The target was acetoacetyl-CoA synthetase from Araneoidea, represented by a sequence that may cover only one domain of the enzyme.

Target sequence: MNGWIFAVDQLPEVRDCLCVSQYNKDLDERAVLFVKIREGHSFSIQLLNKIRETIAKELTIEHIPDVILETKDIPYNMNGKKMEIIVKKIINKIPHTTEAVINLESLDYYYNVPELQLPF

Starting binder sequence: DEERRRLRRELREELKRRRKEFYLVVGEKVKGKLSEEESKILAKALYEVANSITPTVMKIFDEAMQ

Folding the sequences together gives this model.
């Protein structure tokens, strides 16, 4: 189990999270963490800082994801497993199928994410 | 060549590390001092500024090392 994913999942503001890699045209990689926020909480610089501080303390500063974004939902299969590969394909504009995804509407949150369209 | 790829990787990793340090410093300085709307505006602005630096630096590095 990734130690920082476990630490982030334990935050009272976090319902669930998903981390995938994005690649640029030179195949340089950055880590993108998507966070689903529990009802009654908000995605703010305070929460962002809490996530970063938690990861830095539990592991190292290098483990902090390069990009941290809110998502309204995460795609799962029928067994409740997160569909990381499909999200990774979507943000990298690679062809994918949706057969295994039980909550199809969740995928809409990952197409054309404005923060991910900028060069890096 | 191997040295160029190593230096490129090291520079890119250093820029990532410095960006993460920057976020931690700003987060500490503003802790408990911003409204929710101010926090959202600041988070967006910091991301846009920090995100623009790396591609600019890497482009200059790649051109210089040709």
């Amino acid at each position: 189990m990734n130690g920082w994913i476990f630490a982030v999942d334990q935050l009272p503001e976090v319902r669930d999270c998903l981390c995938v890699s994005q690649y640029n045209k030179d195949l340089d990689e950055r880590a993108v963490l998507f966070v689903k926020i529990r009802e009654g909480h908000s995605f703010s610089i305070q929460l962002l800082n809490k996530i970063r501080e938690t990861i830095a303390k539990e592991l190292t500063i290098e483990h902090i994801p390069d990009v941290i974004l809110e998502t309204k939902d995460i795609p799962y299969n029928m067994n409740g497993k997160k569909m990381e590969i499909i999200v990774k394909k979507i943000i990298n504009k690679i062809p994918h199928t949706t057969e295994a995804v039980i909550n199809l509407e969740s995928l809409d949150y990952y197409y054309n994410v404005p923060e991910l369209q900028l060069p890096f | 060549d191997e040295e160029r790829r190593r230096l490129r990787r090291e520079l890119r990793e250093e820029l990532k590390r410095r960006r993460k340090e920057f976020y931690l410093v700003v987060g500490e300085k503003v802790k408990g001092k911003l409204s929710e709307e101010e926090s959202k505006i600041l988070a967006k602005a910091l991301y846009e500024v920090a995100n623009s630096i790396t591609p600019t630096v890497m482009k200059i590095f790649d051109e210089a090392m040709q």

The site on the target combined acidic residues (Asp26, Asp28, Asp66), a helix bearing Ile45, Asn49, Arg52 and Glu53, and nonpolar surfaces around Ile61, Val67 and the C-terminal Leu118, Pro119 and Phe120. The binder was a 66-residue minibinder that met this site with two helices. All structures and effects on binding were computed predictions, and none was measured. Each trial added mutations to the working design, meaning the best sequence so far, and was compared with it.

In trial 1, predicted affinity following A43D and P55E was much lower. Binder Ala43 had lain at the edge of target Ile45 and Leu48, and binder Pro55 had rested on target Pro119 and Phe120. The new Asp43 only grazed Leu48, while Glu55 lost Phe120. Both mutations put a carboxylate beside nonpolar surface, a likely cost, and the starting sequence was retained.

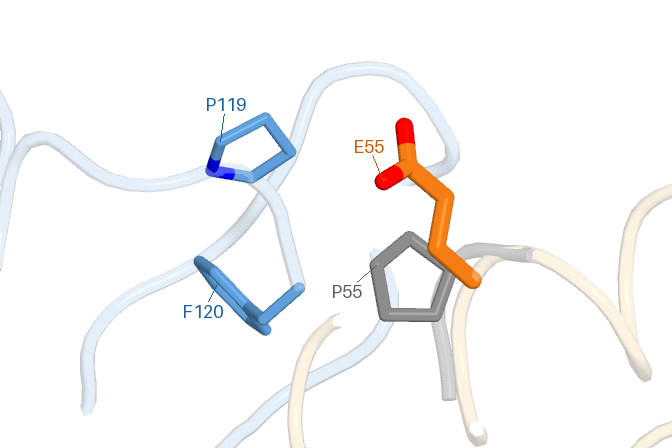
P55E is shown near target Pro119 and Phe120, with the old side chain in gray, the new one in orange and target residues in blue. Only one of the repeated predictions is pictured each time, with dashes for its possible hydrogen bonds; the text counts only contacts that most of the models share.

With G27A and S39Q in trial 2, the binder was predicted to grip the target about as well as before. Binder Ala27 settled against target Asn49, which glycine had scarcely reached. Binder Gln39 kept the serine's contact with target Ile45 but lost its hydrogen bond to Gln46. Gains and losses may have cancelled, and neither mutation was kept.

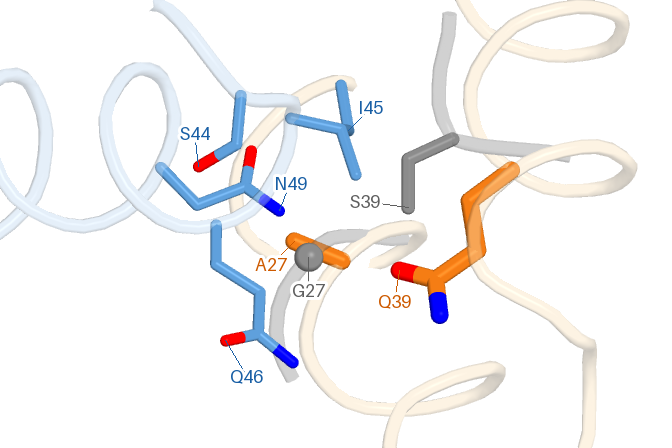
S39Q and G27A are shown with target Ile45, Gln46 and Asn49.

When Y23W and G27N were introduced in trial 3, the modelled complex was much weaker. Binder Trp23 lay against target Arg52 as tyrosine had, and binder Asn27 added a hydrogen bond to target Asn49. Elsewhere, binder Lys20 and Asn51 lost contacts with target Asp66 and Pro119, respectively. The larger side chains may have shifted the binder, and the pair was discarded.

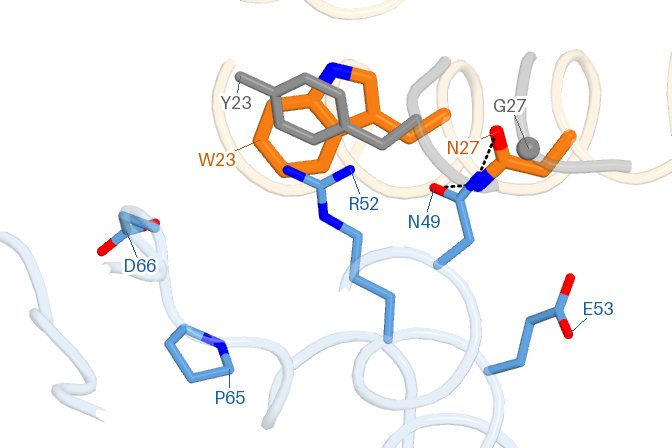
Y23W and G27N are shown with target Asn49, Arg52 and Glu53.

In trial 4, computed affinity after E36L and N51Y fell sharply. Binder Leu36 touched target Ser42 but could not reproduce the glutamate's hydrogen bond. Binder Tyr51 still bonded to target Arg30 and gained packing there and on Val67, but exchanged a backbone hydrogen bond at Pro119 for one at Asp66. The original polar links may have mattered more than the added packing, and both were retained.

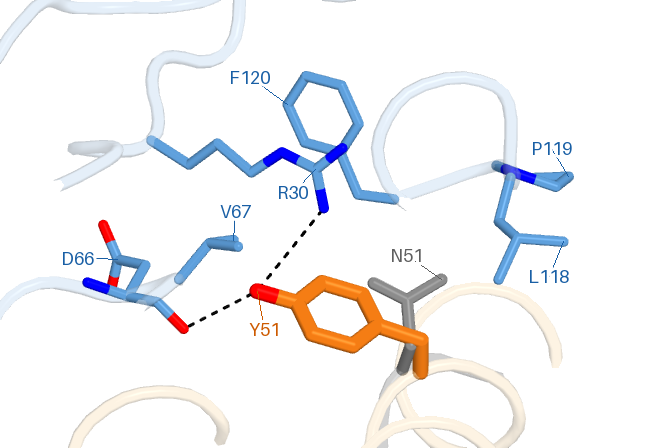
N51Y is shown with target Arg30, Asp66, Val67 and Pro119.

With Y47F and P55V in trial 5, the binder was predicted to grip the target better. Lacking the tyrosine hydroxyl, binder Phe47 gave up hydrogen bonds to target Arg30 and the Glu115 backbone, but stayed against Val67 and Glu115 and also reached Leu118. Binder Val55 covered target Pro119 and Phe120 as proline had. A less polar ring may have suited this patch, and removing proline may have steadied the second helix, although the effects were not separated. Both mutations entered the working design.

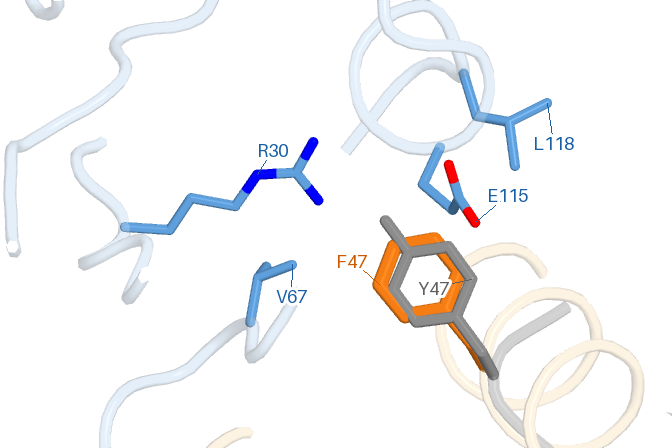
Y47F is shown with target Arg30, Val67, Glu115 and Leu118.

When R4K and E28N were introduced in trial 6, the predicted strength of the complex was essentially unchanged. Binder position 4 made no lasting target contact with either side chain. Binder Asn28 removed a negative charge from beside target Glu53 but only brushed the surface, suggesting that the repulsion had cost little. The pair was not adopted.

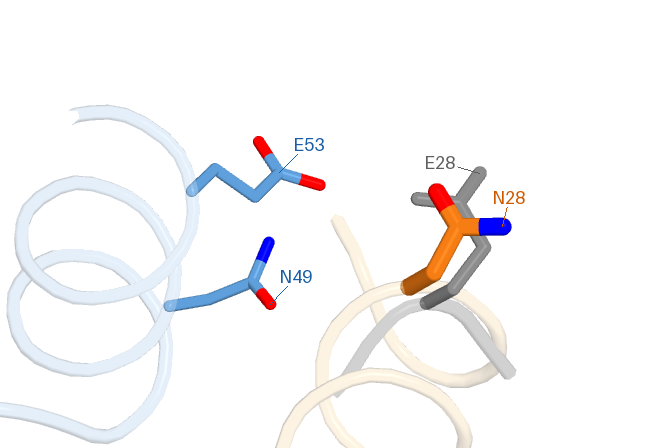
E28N is shown with target Asn49 and Glu53.

In trial 7, expected affinity following R12Q and F47R was much lower. The variant could not be placed reliably on the target, so its contacts were unknown. The mutations removed the charge that paired binder Arg12 with target Asp28 and replaced the ring facing target Val67 and Leu118 with a cation. Either could have been responsible, and neither was kept.

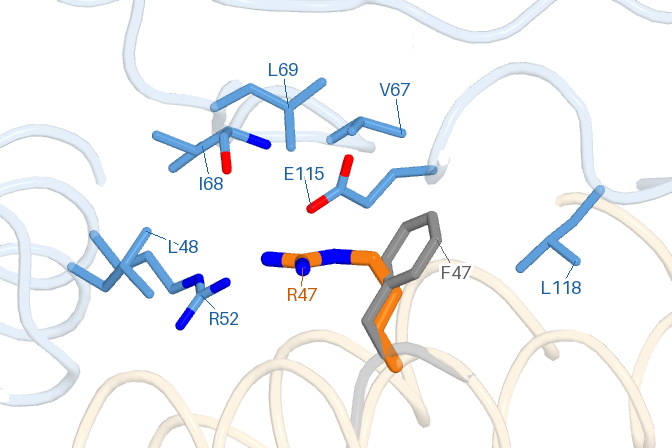
F47R is overlaid on the earlier design's pose near target Val67, Glu115 and Leu118.

With N51I and V55M in trial 8, the predicted grip was far worse, and the binding arrangement was again uncertain. Isoleucine could not supply the side-chain hydrogen bonds from binder Asn51 to target Arg30 and Pro119, and methionine may have fitted poorly where binder Val55 had met target Pro119 and Phe120. Both mutations were dropped.

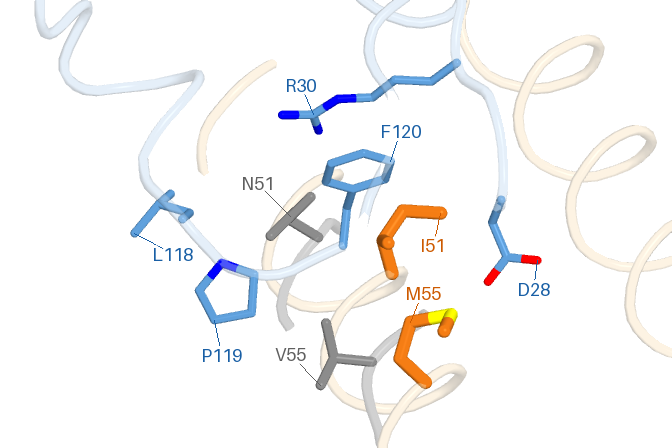
N51I and V55M are overlaid on the earlier design's pose near target Arg30, Pro119 and Phe120.

When R12M and Y23W were introduced in trial 9, the modelled complex was much weaker. Binder Met12 still touched target Asp28 but formed no salt bridge, while binder Trp23 preserved the contact with target Arg52. Loss of the charge pair was a plausible cause, although Y23W had also accompanied the decline in trial 3. The working design stood.

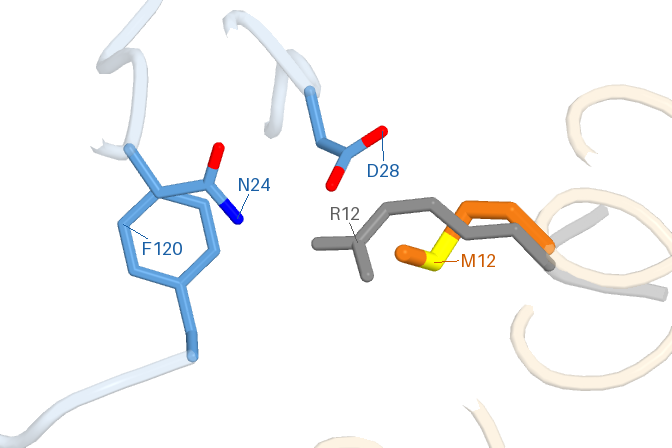
R12M is shown with target Asn24, Asp28 and Phe120.

In trial 10, predicted affinity after E21F and L34N dropped steeply. Binder Glu21 had rested on target Ile61, and Leu34, in the binder's connecting loop, had skimmed target Ile45. No dependable model of the new complex emerged, so contacts could not explain the result. The pair was set aside.

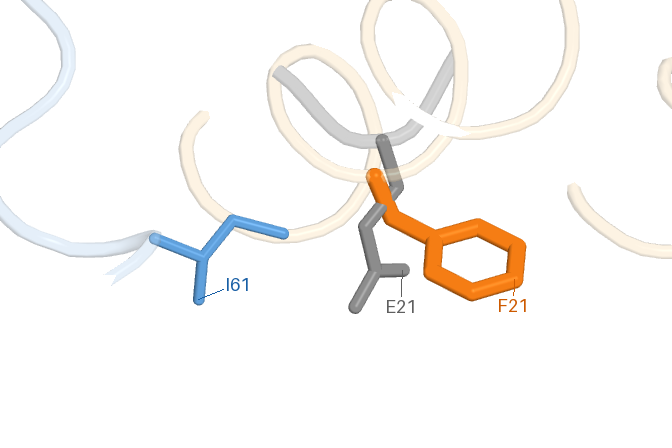
E21F is shown with target Ile61.

With K20E and Y23F in trial 11, the binder was expected to hold the target far less well. Binder Lys20 had formed a salt bridge with target Asp66 and hydrogen bonds to the backbone of Glu62 and Ile64. Glu20 lost these and paired with target Arg52 instead, while binder Phe23 kept a ring against that arginine. Charge reversal at a site rich in oxygen atoms seemed the likelier cause. Neither mutation was retained.

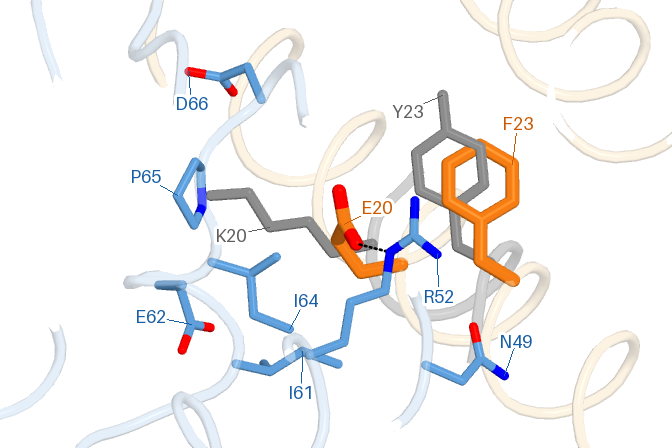
K20E and Y23F are shown with target Arg52, Glu62, Ile64 and Asp66.

When G27K and E48L were introduced in trial 12, the computed complex was much weaker. Binder Lys27 reached well beyond glycine, lying on target Asn49 and pairing with Glu53, whereas binder position 48 stayed marginal to target Leu118. However, binder Arg17 and Leu24 lost their packing against target Ile61, and binder Lys20 its packing against target Asp66. The long lysine may have displaced the first helix, and the variant was discarded.

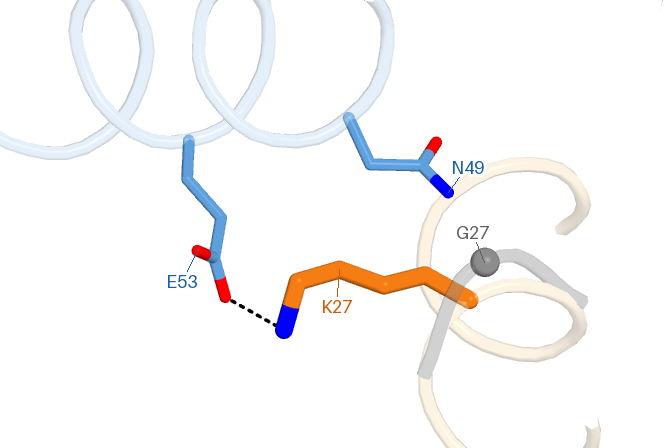
G27K is shown with target Asn49 and Glu53.

In trial 13, modelled affinity following F47W and E48I was much lower. Binder Trp47 kept target Val67 but traded the phenylalanine's contacts with Glu115 and Leu118 for one with Arg30. Binder Ile48 had no persistent partner. The indole may have been too large to sit as the phenyl ring had, and the pair was not kept.

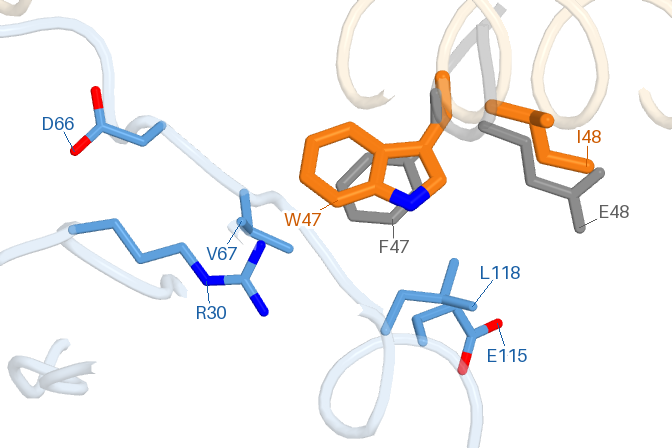
F47W and E48I are shown with target Arg30, Val67, Glu115 and Leu118.

With S39T and F47D in trial 14, the predicted hold on the target was far worse. Binder Thr39 met target Ile45 as serine had, but binder Asp47 lost the ring's contacts with target Val67, Glu115 and Leu118. Binder Asn51 also lost its bond to target Arg30. A short, charged side chain probably could not cover this patch, and the working design was unchanged.

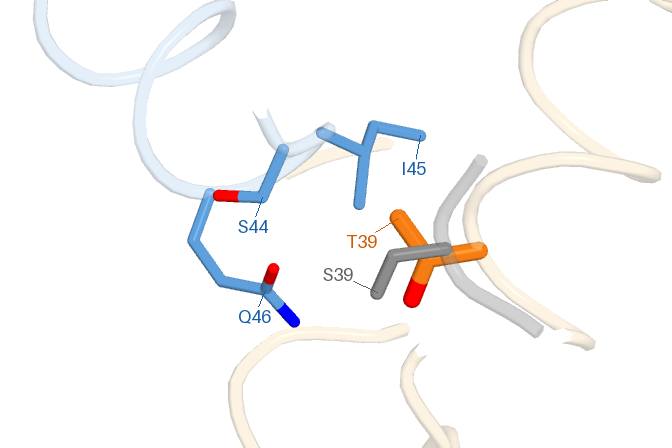
S39T is shown with target Ser44, Ile45 and Gln46.

When E13R and S39G were introduced in trial 15, the complex was predicted to be tighter. Binder position 13 had no stable target contact before or after, and binder Gly39 touched target Ile45 less than serine had. New contacts arose elsewhere, joining binder Lys31 to target Glu53 in a salt bridge and binder Lys40 to target Ser44. Glycine may have let this end of the binder settle differently, and arginine may have complemented the acidic site from a distance. Both mutations were carried forward.

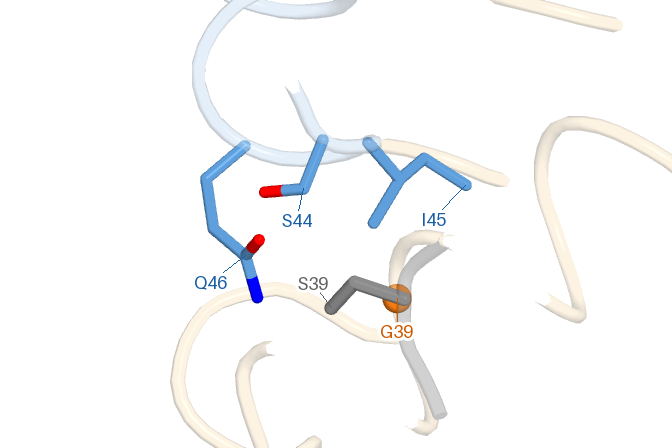
S39G is shown with target Ser44, Ile45 and Gln46.

In trial 16, computed affinity after R12E and K16I was much lower, and no reliable placement was found. Binder Arg12 and Lys16 had formed salt bridges with target Asp28 and Asp66, respectively. Reversing one charge and removing the other probably undid the first helix's match to the acidic surface. The pair was rejected.

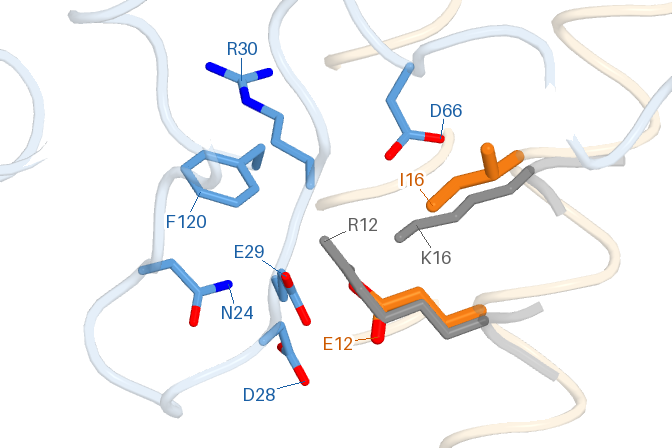
R12E and K16I are overlaid on the earlier design's pose near target Asp28, Glu29 and Asp66.

With E28R and E36D in trial 17, the expected grip stayed about the same. Binder Arg28 turned a like-charge approach to target Glu53 into a salt bridge, but binder Lys31 lost its own bridge to that residue. The shorter binder Asp36 no longer reached target Ser42. One charge pair appeared simply to replace another, and the mutations were not kept.

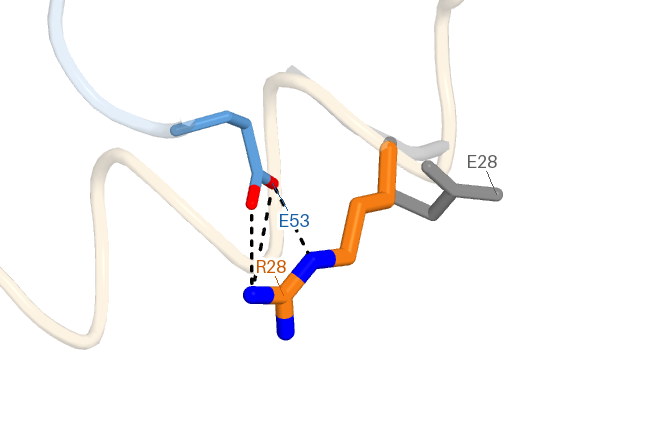
E28R is shown with target Glu53.

When L24E and K40L were introduced in trial 18, the modelled complex was much weaker. Binder Leu24 had nestled among target Arg52, Glu53, Ile61 and Ile64, whereas Glu24 only grazed Ile61. Binder Leu40 lost the lysine's contact with target Ser44. Placing a charge in the leucine's partly nonpolar pocket was probably the larger penalty, and the variant was dropped.

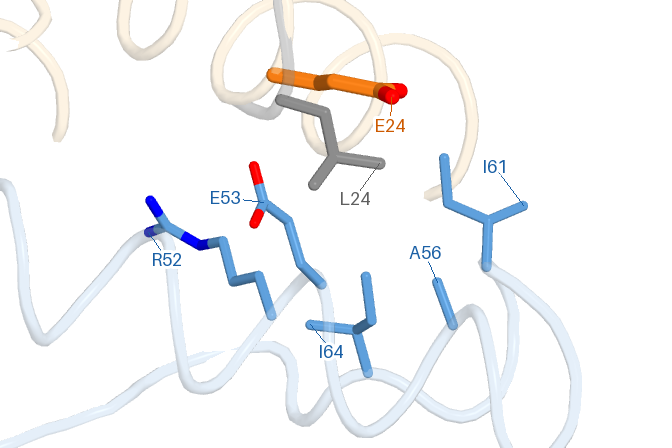
L24E is shown with target Arg52, Glu53, Ile61 and Ile64.

In trial 19, predicted affinity following R17W and K40M was about the same. Binder Trp17 lay against target Ile61 and Glu62, which arginine had hardly touched, and binder Met40 added target Phe43 to the Ser44 contact. Loss of the bridge between binder Lys31 and target Glu53 may have offset the extra packing. Neither mutation was adopted.

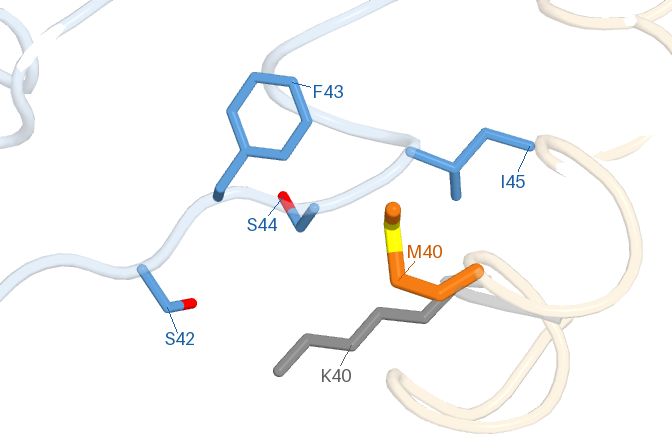
K40M is shown with target Ser42, Phe43, Ser44 and Ile45.

The best design overall came from trial 15 and carried E13R, S39G, Y47F and P55V. It was predicted to bind far better than the starting design, and its interface was modelled with confidence.

Final binder sequence: DEERRRLRRELRRELKRRRKEFYLVVGEKVKGKLSEEEGKILAKALFEVANSITVTVMKIFDEAMQ

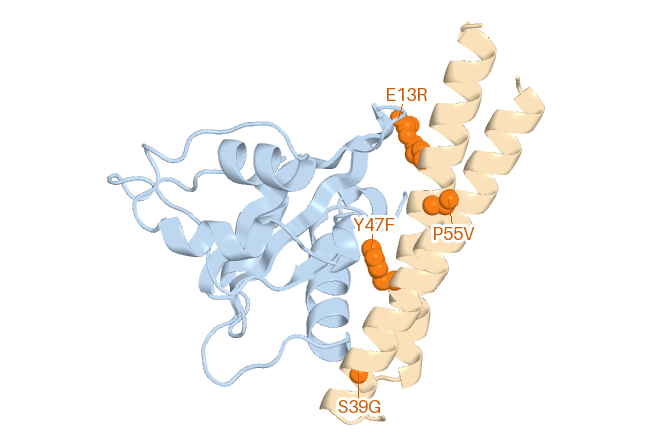
The final complex is shown with the target in pale blue, the binder in pale orange and the side chains that differ from the start as orange spheres.

Because mutations were tested in pairs, preferences at single positions remained inferences. On the binder's first helix, the predictions favored positive side chains facing the target's aspartates, with Arg8 near Asp26 and Asp28, Arg12 near Asp28, and Lys16 and Lys20 near Asp66. They also favored binder Leu24 against target Ile61 and Ile64, tyrosine over tryptophan at binder position 23, and a small residue at 27. On the second helix, they favored Phe47 against target Val67 and Leu118, Asn51 for hydrogen bonds to target Arg30 and Pro119, and the compact, nonpolar Val55 against target Pro119 and Phe120. Binder Arg13 and Gly39 were favored together despite making little direct contact.

The predictions disfavored variants that removed positive charge at binder position 12, 16 or 20, placed acids at 24, 43, 47 or 55, or put a larger side chain at 47 or 51. Added packing or salt bridges brought no predicted benefit when existing contacts were lost in exchange.